The target was the ASCH domain-containing protein from Halorubrum.

Target sequence: MSSETPSLAFADEHVPRILSGQKTATIRLDLDSRIQLGRSVTFVDSERERFATAVVDDRGYERLAVLARQGVPGHKQYEQPADLVAEMHEYYPDRRVTGDTLADVLYWERESLWE

Starting binder sequence: SAEEALRLMRNFIRRKIKKYAEKYGNPAYQAVLKSIERLLDADPSKREEIEREIARALEAAEALRGKVSEKASKELEILVEPASVFIDFLLANN

Predicted structure:
């Protein structure tokens, strides 16, 4: 059983958006169960270099189609559910991904970020 | 704080600039990287000058399409967008 702070990787283009507060949420299919409300998570870039640590503000669980239609505060918006589904399938190519696929949504606050 | 966020963004972008400058030798590519690096130390009181410089960097990056590898071009485009976010944040907080 690892006691280490879990990490979460982001594409480099998202890093300044996270640090500026433009992005405060992420949608994942297999979010590490150790990432829980009030706990720390380490954010790493595409080279797995740490760029921030965040405190989890909330963790949600919902169907992709619902997330796309309702919108996720602090996250990129999608014109239609198929766009979110396609993007998720790119990250999880070995999975059947549809609008009914359940996903985790992780929220943090910009103010909680530190090195 | 906004100051801490700017420092972290500057550090991240500078690290990527160093990586790509060591990776790609094309002089026009190097010139775009240097232009982005200058923006990281921009004087926020000179908004018009900054806006002109970021626009020029975007133009120069686009002009490199087809003149460098697709990978090199993509990596440069990805770097310019983070620099634009940094500038927007810098100006909004000064």
């Amino acid at each position: 059983m690892s006691s280490e702070t879990p990490s979460l990787a982001f594409a480099d283009e998202h890093v300044p958006r996270i640090l500026s507060g433009q992005k405060t949420a992420t949608i994942r299919l297999d979010l590490d169960s150790r990432i829980q409300l009030g706990r720390s998570v380490t954010f790493v870039d595409s080279e797995r270099e740490r760029f921030a640590t965040a405190v989890v503000d909330d963790r949600g669980y919902e169907r992709l189609a619902v997330l796309a239609r309702q919108g996720v505060p602090g996250h990129k918006q999608y014109e239609q559910p198929a766009d979110l589904v396609a993007e998720m399938h790119e990250y999880y190519p070995d999975r059947r991904v549809t609008g009914d696929t359940l996903a985790d949504v992780l929220y943090w606050e910009r103010e909680s970020l530190w090195e | 704080s906004a100051e801490e966020a700017l420092r972290l963004m500057r550090n991240f972008i500078r690290r990527k600039i160093k990586k790509y400058a060591e990776k790609y030798g094309n002089p026009a590519y190097q010139a775009v990287l240097k232009s982005i690096e200058r923006l990281l130390d921009a004087d926020p009181s000179k908004r018009e000058e900054i806006e002109r410089e970021i626009a020029r960097a975007l133009e120069a990056a686009e002009a490199l399409r087809g003149k460098v590898s697709e990978k090199a071009s993509k990596e440069l485009e990805i770097l310019v967008e983070p620099a634009s976010v940094f500038i927007d944040f810098l100006l909004a907080n000064n």

All structures and binding outcomes here are predictions, with no experimental measurement behind them.

The first variant, I78->S with P82->A in binder helix 4, was predicted to bind far better than the starting design. I78 had only grazed the target's D12 and E13, whereas serine formed a hydrogen bond to E13. Alanine kept the proline's contact with target P16 and may have relieved strain in the helix. The two effects were not separated, and both mutations were carried forward.

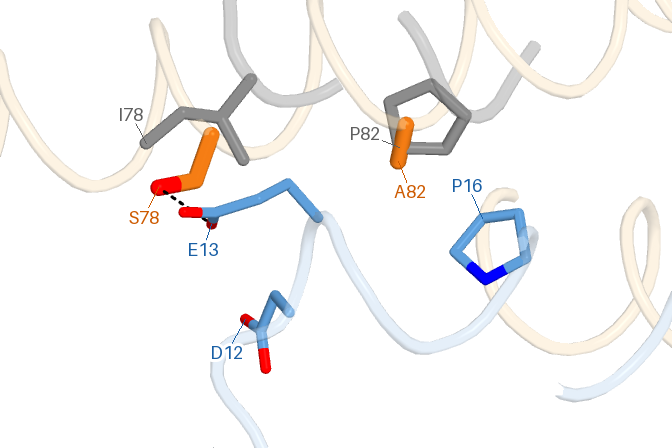
P82->A and I78->S beside target D12, E13 and P16, with old side chains in gray, new ones in orange and target residues in blue. Dashes in these pictures mark polar contacts in a single prediction; the text goes by what most predictions agree on, which may be fewer bonds.

With A5->W and M9->W in helix 1, predicted binding was much weaker than for the best design so far. A5 had lain at the fringe of the target's L19, S20 and R110, and M9 had rested against P16, L19 and S20. No reliable complex was obtained, perhaps because two tryptophans overfilled this space.

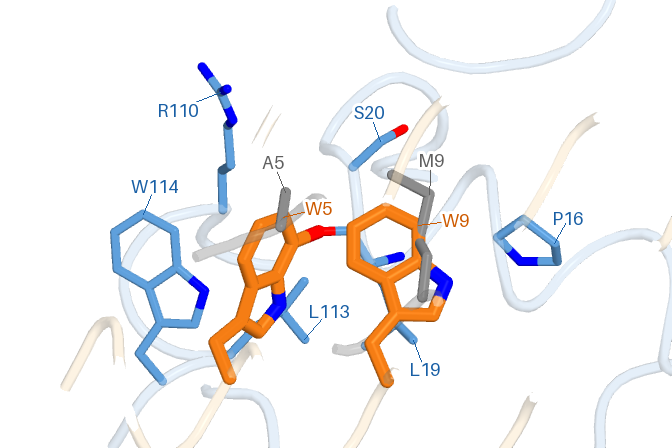
M9->W and A5->W near target P16, L19, S20 and R110.

The combination A5->E, R7->S and K16->Y was strongly disfavored by the calculation, which could not place the binder with confidence. R7 had made only slight contact with target E115, but K16 had formed salt bridges with target D12, D45 and E47. Removing its charge from that acidic cluster was a plausible, though not isolated, cause.

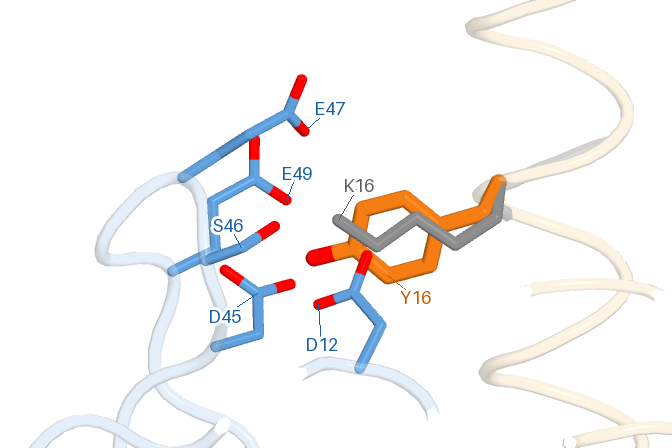
K16->Y, laid onto the earlier design's pose, with target D12, D45 and E47.

K19->V in helix 1 was predicted to be neutral and was not kept. Valine gave up the lysine's salt bridges to target E47 and E49, and binder R15 also lost its bridge to E49. These ion pairs evidently contributed little, as is common for those exposed to water.

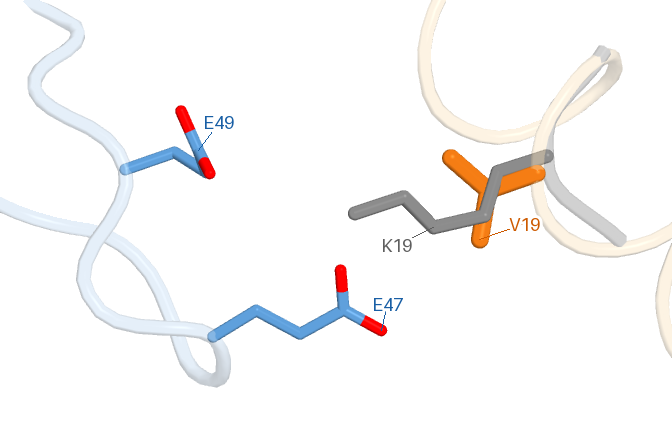
K19->V beside target E47 and E49.

A variant carrying A5->Y and F89->T scored far below the best design so far, and its binding mode was uncertain. It added a ring near the target's L19, S20 and R110 while removing the helix 4 ring that had lain against S20. Crowding, lost packing or both could have been responsible.

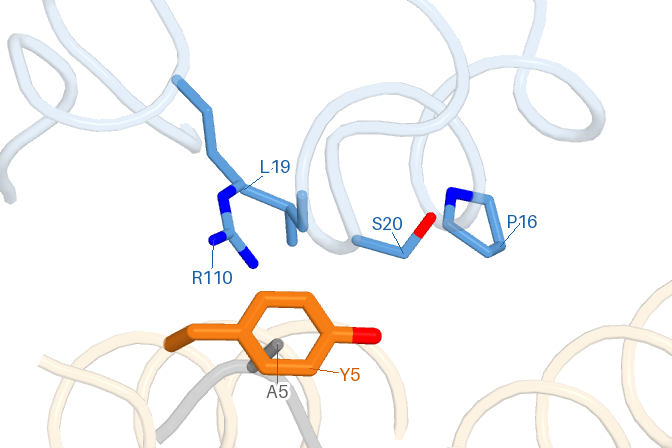
A5->Y near target L19, S20 and R110.

Together, F12->Y, E75->K and F89->W gave weaker predicted binding. In helix 1, Y12 exchanged contact with target D12 for F51 and hydrogen-bonded to D45. In helix 4, K75 turned a like-charge approach to target E47 into a salt bridge, and W89 reached Q22 as well as S20. However, binder R15 lost its bridges to target D45 and E49, and binder L8 lost contact with E115. The new contacts apparently did not compensate for the rearrangement.

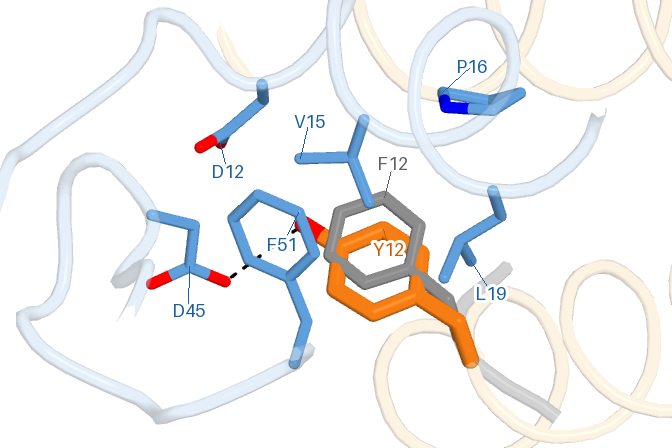
F12->Y among target D12, V15, D45 and F51.

The variant with N11->D, A82->V and F89->V was predicted to bind much worse. Position 11 made no stable contact before or after, and the valines still met target P16 and S20, respectively. The bond from binder S78 to target E13 disappeared, as did the bridge from binder R15 to D45. A branched residue at 82 may have displaced helix 4, although the smaller side chain at 89 or the added negative charge could also have mattered.

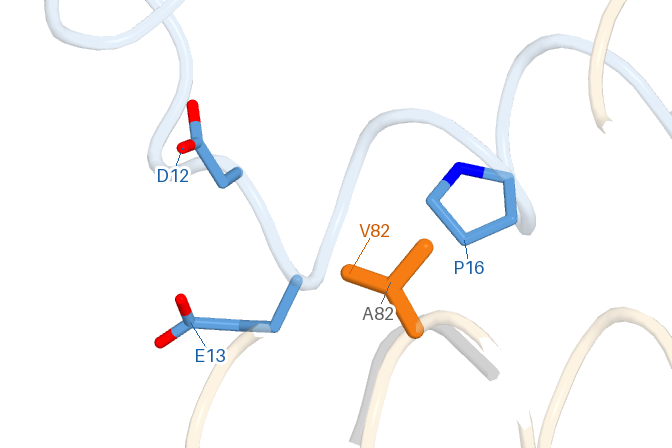
A82->V near target D12, E13 and P16.

Pairing F12->H with R15->Y in helix 1 was predicted to be highly deleterious, and no dependable pose emerged. F12 had been seated against target D12, V15 and D45, while R15 had formed salt bridges with D45 and E49. The variant thus made a central ring more polar and removed a complementary charge, either of which might explain the result.

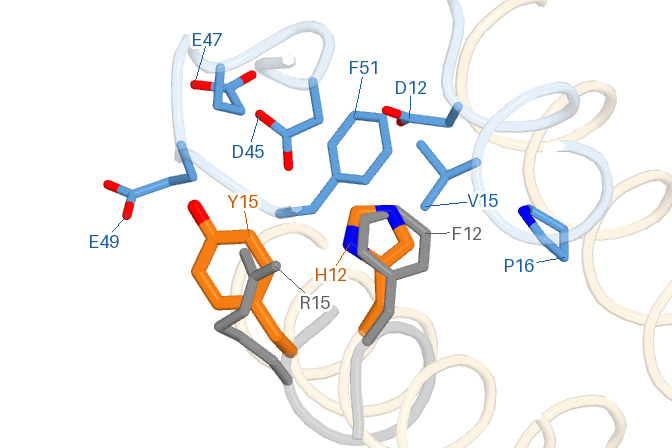
F12->H and R15->Y with target D12, V15, D45 and E49.

The calculation disfavored L8->H, M9->V and E75->N in combination. H8 retained only a trace of the leucine's packing against target L19 and none against E115, and the shorter V9 no longer reached S20. N75 removed a like charge near target E47, but binder E81 lost its salt bridge to R17 and approached the acidic E13. Thinner nonpolar coverage around L19 probably contributed.

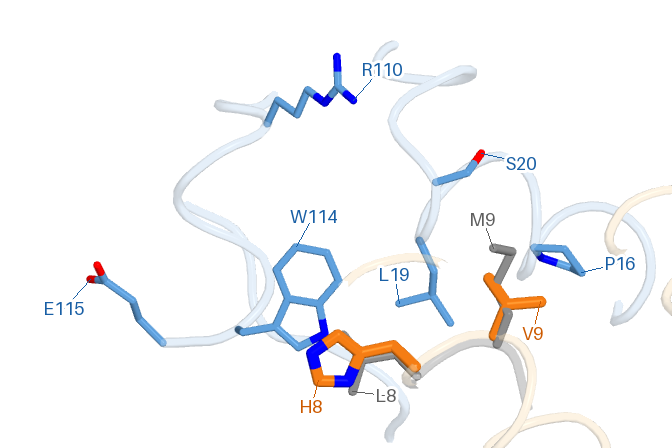
M9->V and L8->H near target P16, L19, S20 and E115.

M9->D alone made predicted binding far weaker and left the complex poorly defined. Methionine had covered the target's P16, L19 and S20. Aspartate is short, charged and costly to remove from water, so this patch appeared to need a nonpolar partner.

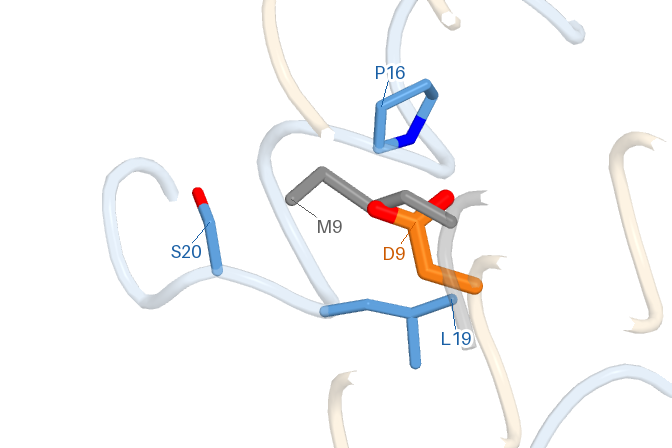
M9->D facing target P16, L19 and S20.

A2->V, at the start of helix 1, scored above the best design so far and was carried forward. Neither alanine nor valine touched the target consistently, so the contacts did not explain the gain.

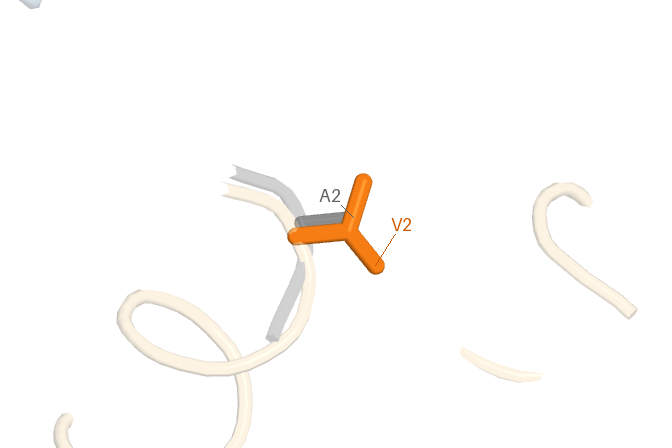
A2->V, with no target residue close enough to be drawn.

For F12->Y with V85->L, predicted binding was much weaker. Y12 moved from target D12 and D45 toward L19 while staying on V15, and L85 in helix 4 kept P16 but lost R17. Binder M9 left target P16, and the hydrogen bonds from binder Y20 to D12 and from S78 to E13 were lost, although new ones formed to target R110 and E115. The slightly larger side chains may have shifted the binder on its site.

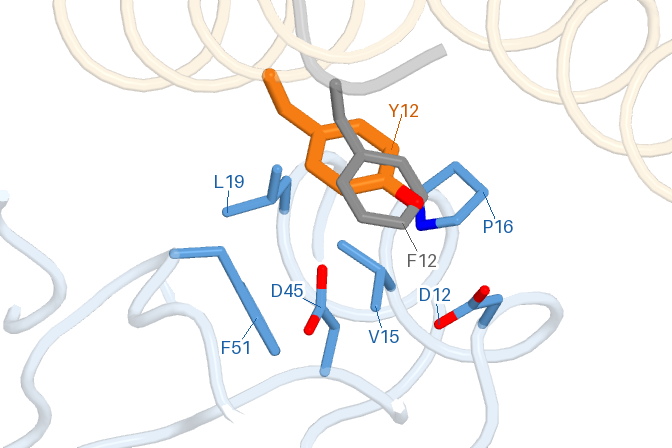
F12->Y among target D12, V15, L19 and D45.

K23->R in helix 1 left predicted binding essentially unchanged and was set aside. Arginine formed a salt bridge with target E47, which lysine had scarcely reached, but binder K16 lost its own bridge to E47. One ion pair seemed simply to replace another.

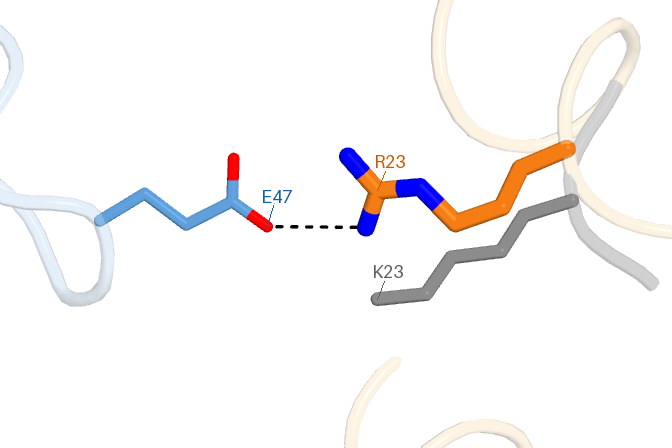
K23->R beside target E47.

The K19->R and S78->G variant was predicted to bind worse. Arginine preserved the salt bridges to target E47 and E49, whereas glycine lost the hydrogen bond to E13 and tends to destabilize helices. Since position 19 had tolerated valine, S78->G was the likelier cause.

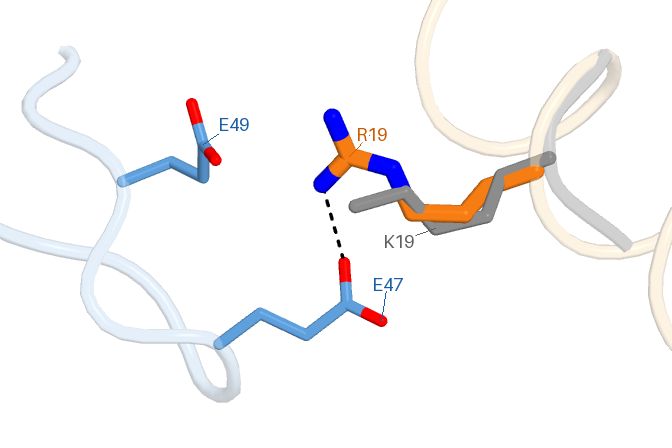
K19->R beside target E47 and E49.

Combining Y20->L, K23->R and A28->G was favored by the calculation, and all three were carried forward. L20 gave up the tyrosine's hydrogen bond to target D12, R23 again took over target E47 from binder K16, and position 28 in helix 2 stayed out of steady contact. Because K23->R alone had been neutral, the gain probably involved Y20->L or A28->G, though the contacts did not show how.

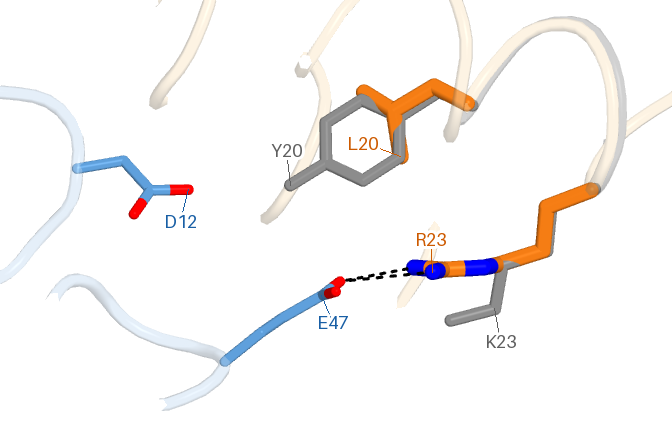
Y20->L and K23->R with target D12 and E47.

The reversion R23->K scored about level with the best design so far, and arginine was retained. Lysine now also formed the salt bridge to target E47, suggesting that either basic residue served.

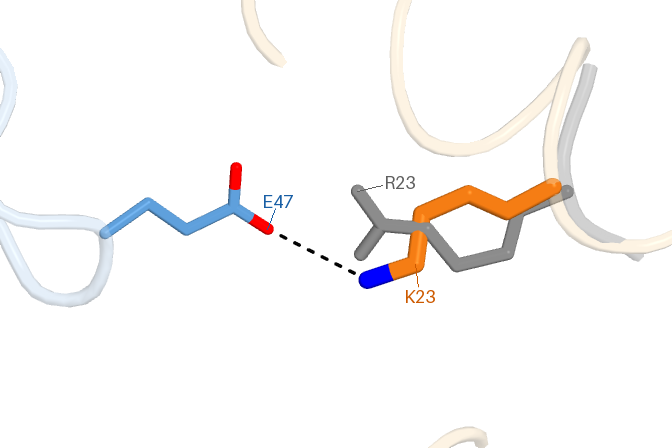
R23->K beside target E47.

On its own, F89->Q was predicted to be strongly deleterious. Phenylalanine had lain against target S20, which glutamine only brushed. A broad nonpolar face therefore seemed important here, even opposite a small polar residue.

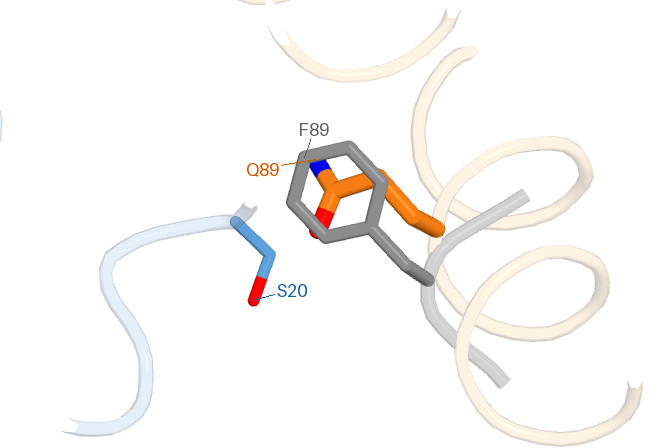
F89->Q beside target S20.

The best design overall carried A2->V, Y20->L, K23->R, A28->G, I78->S and P82->A. It had a confidently modelled interface and was predicted to bind far better than the starting design.

Final binder sequence: SVEEALRLMRNFIRRKIKKLAERYGNPGYQAVLKSIERLLDADPSKREEIEREIARALEAAEALRGKVSEKASKELESLVEAASVFIDFLLANN

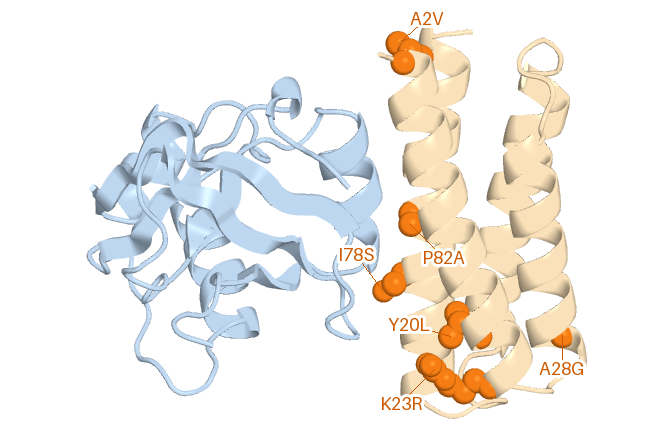
The whole final complex, with the target in pale blue, the binder in pale orange and the side chains that differ from the start as orange spheres.

The predictions favored nonpolar side chains from binder helices 1 and 4 over the target helix spanning D12 to S20. Binder L8 and M9 covered L19, F12 covered V15, M9, A82 and V85 met P16, and F89 lay against S20. Single mutations supported M9 and F89 most directly, while evidence for the others came from combinations. A small residue at 82 together with a hydrogen-bonding serine at 78, facing target E13, accompanied the largest predicted gain.

Around this core, the modelled interface paired binder K16 with target D12 and D45, R7 with E115, and E81 with R17. The salt bridges from binder positions 19 and 23 to target E47 and E49 appeared optional. The predictions argued against a charge at binder position 9 or a polar residue at 89. Less directly, they disfavored bulky rings at 5 and 9, tyrosine or histidine at 12, larger residues at 82 and 85, glycine at 78, and loss of the positive charge at 15 or 16.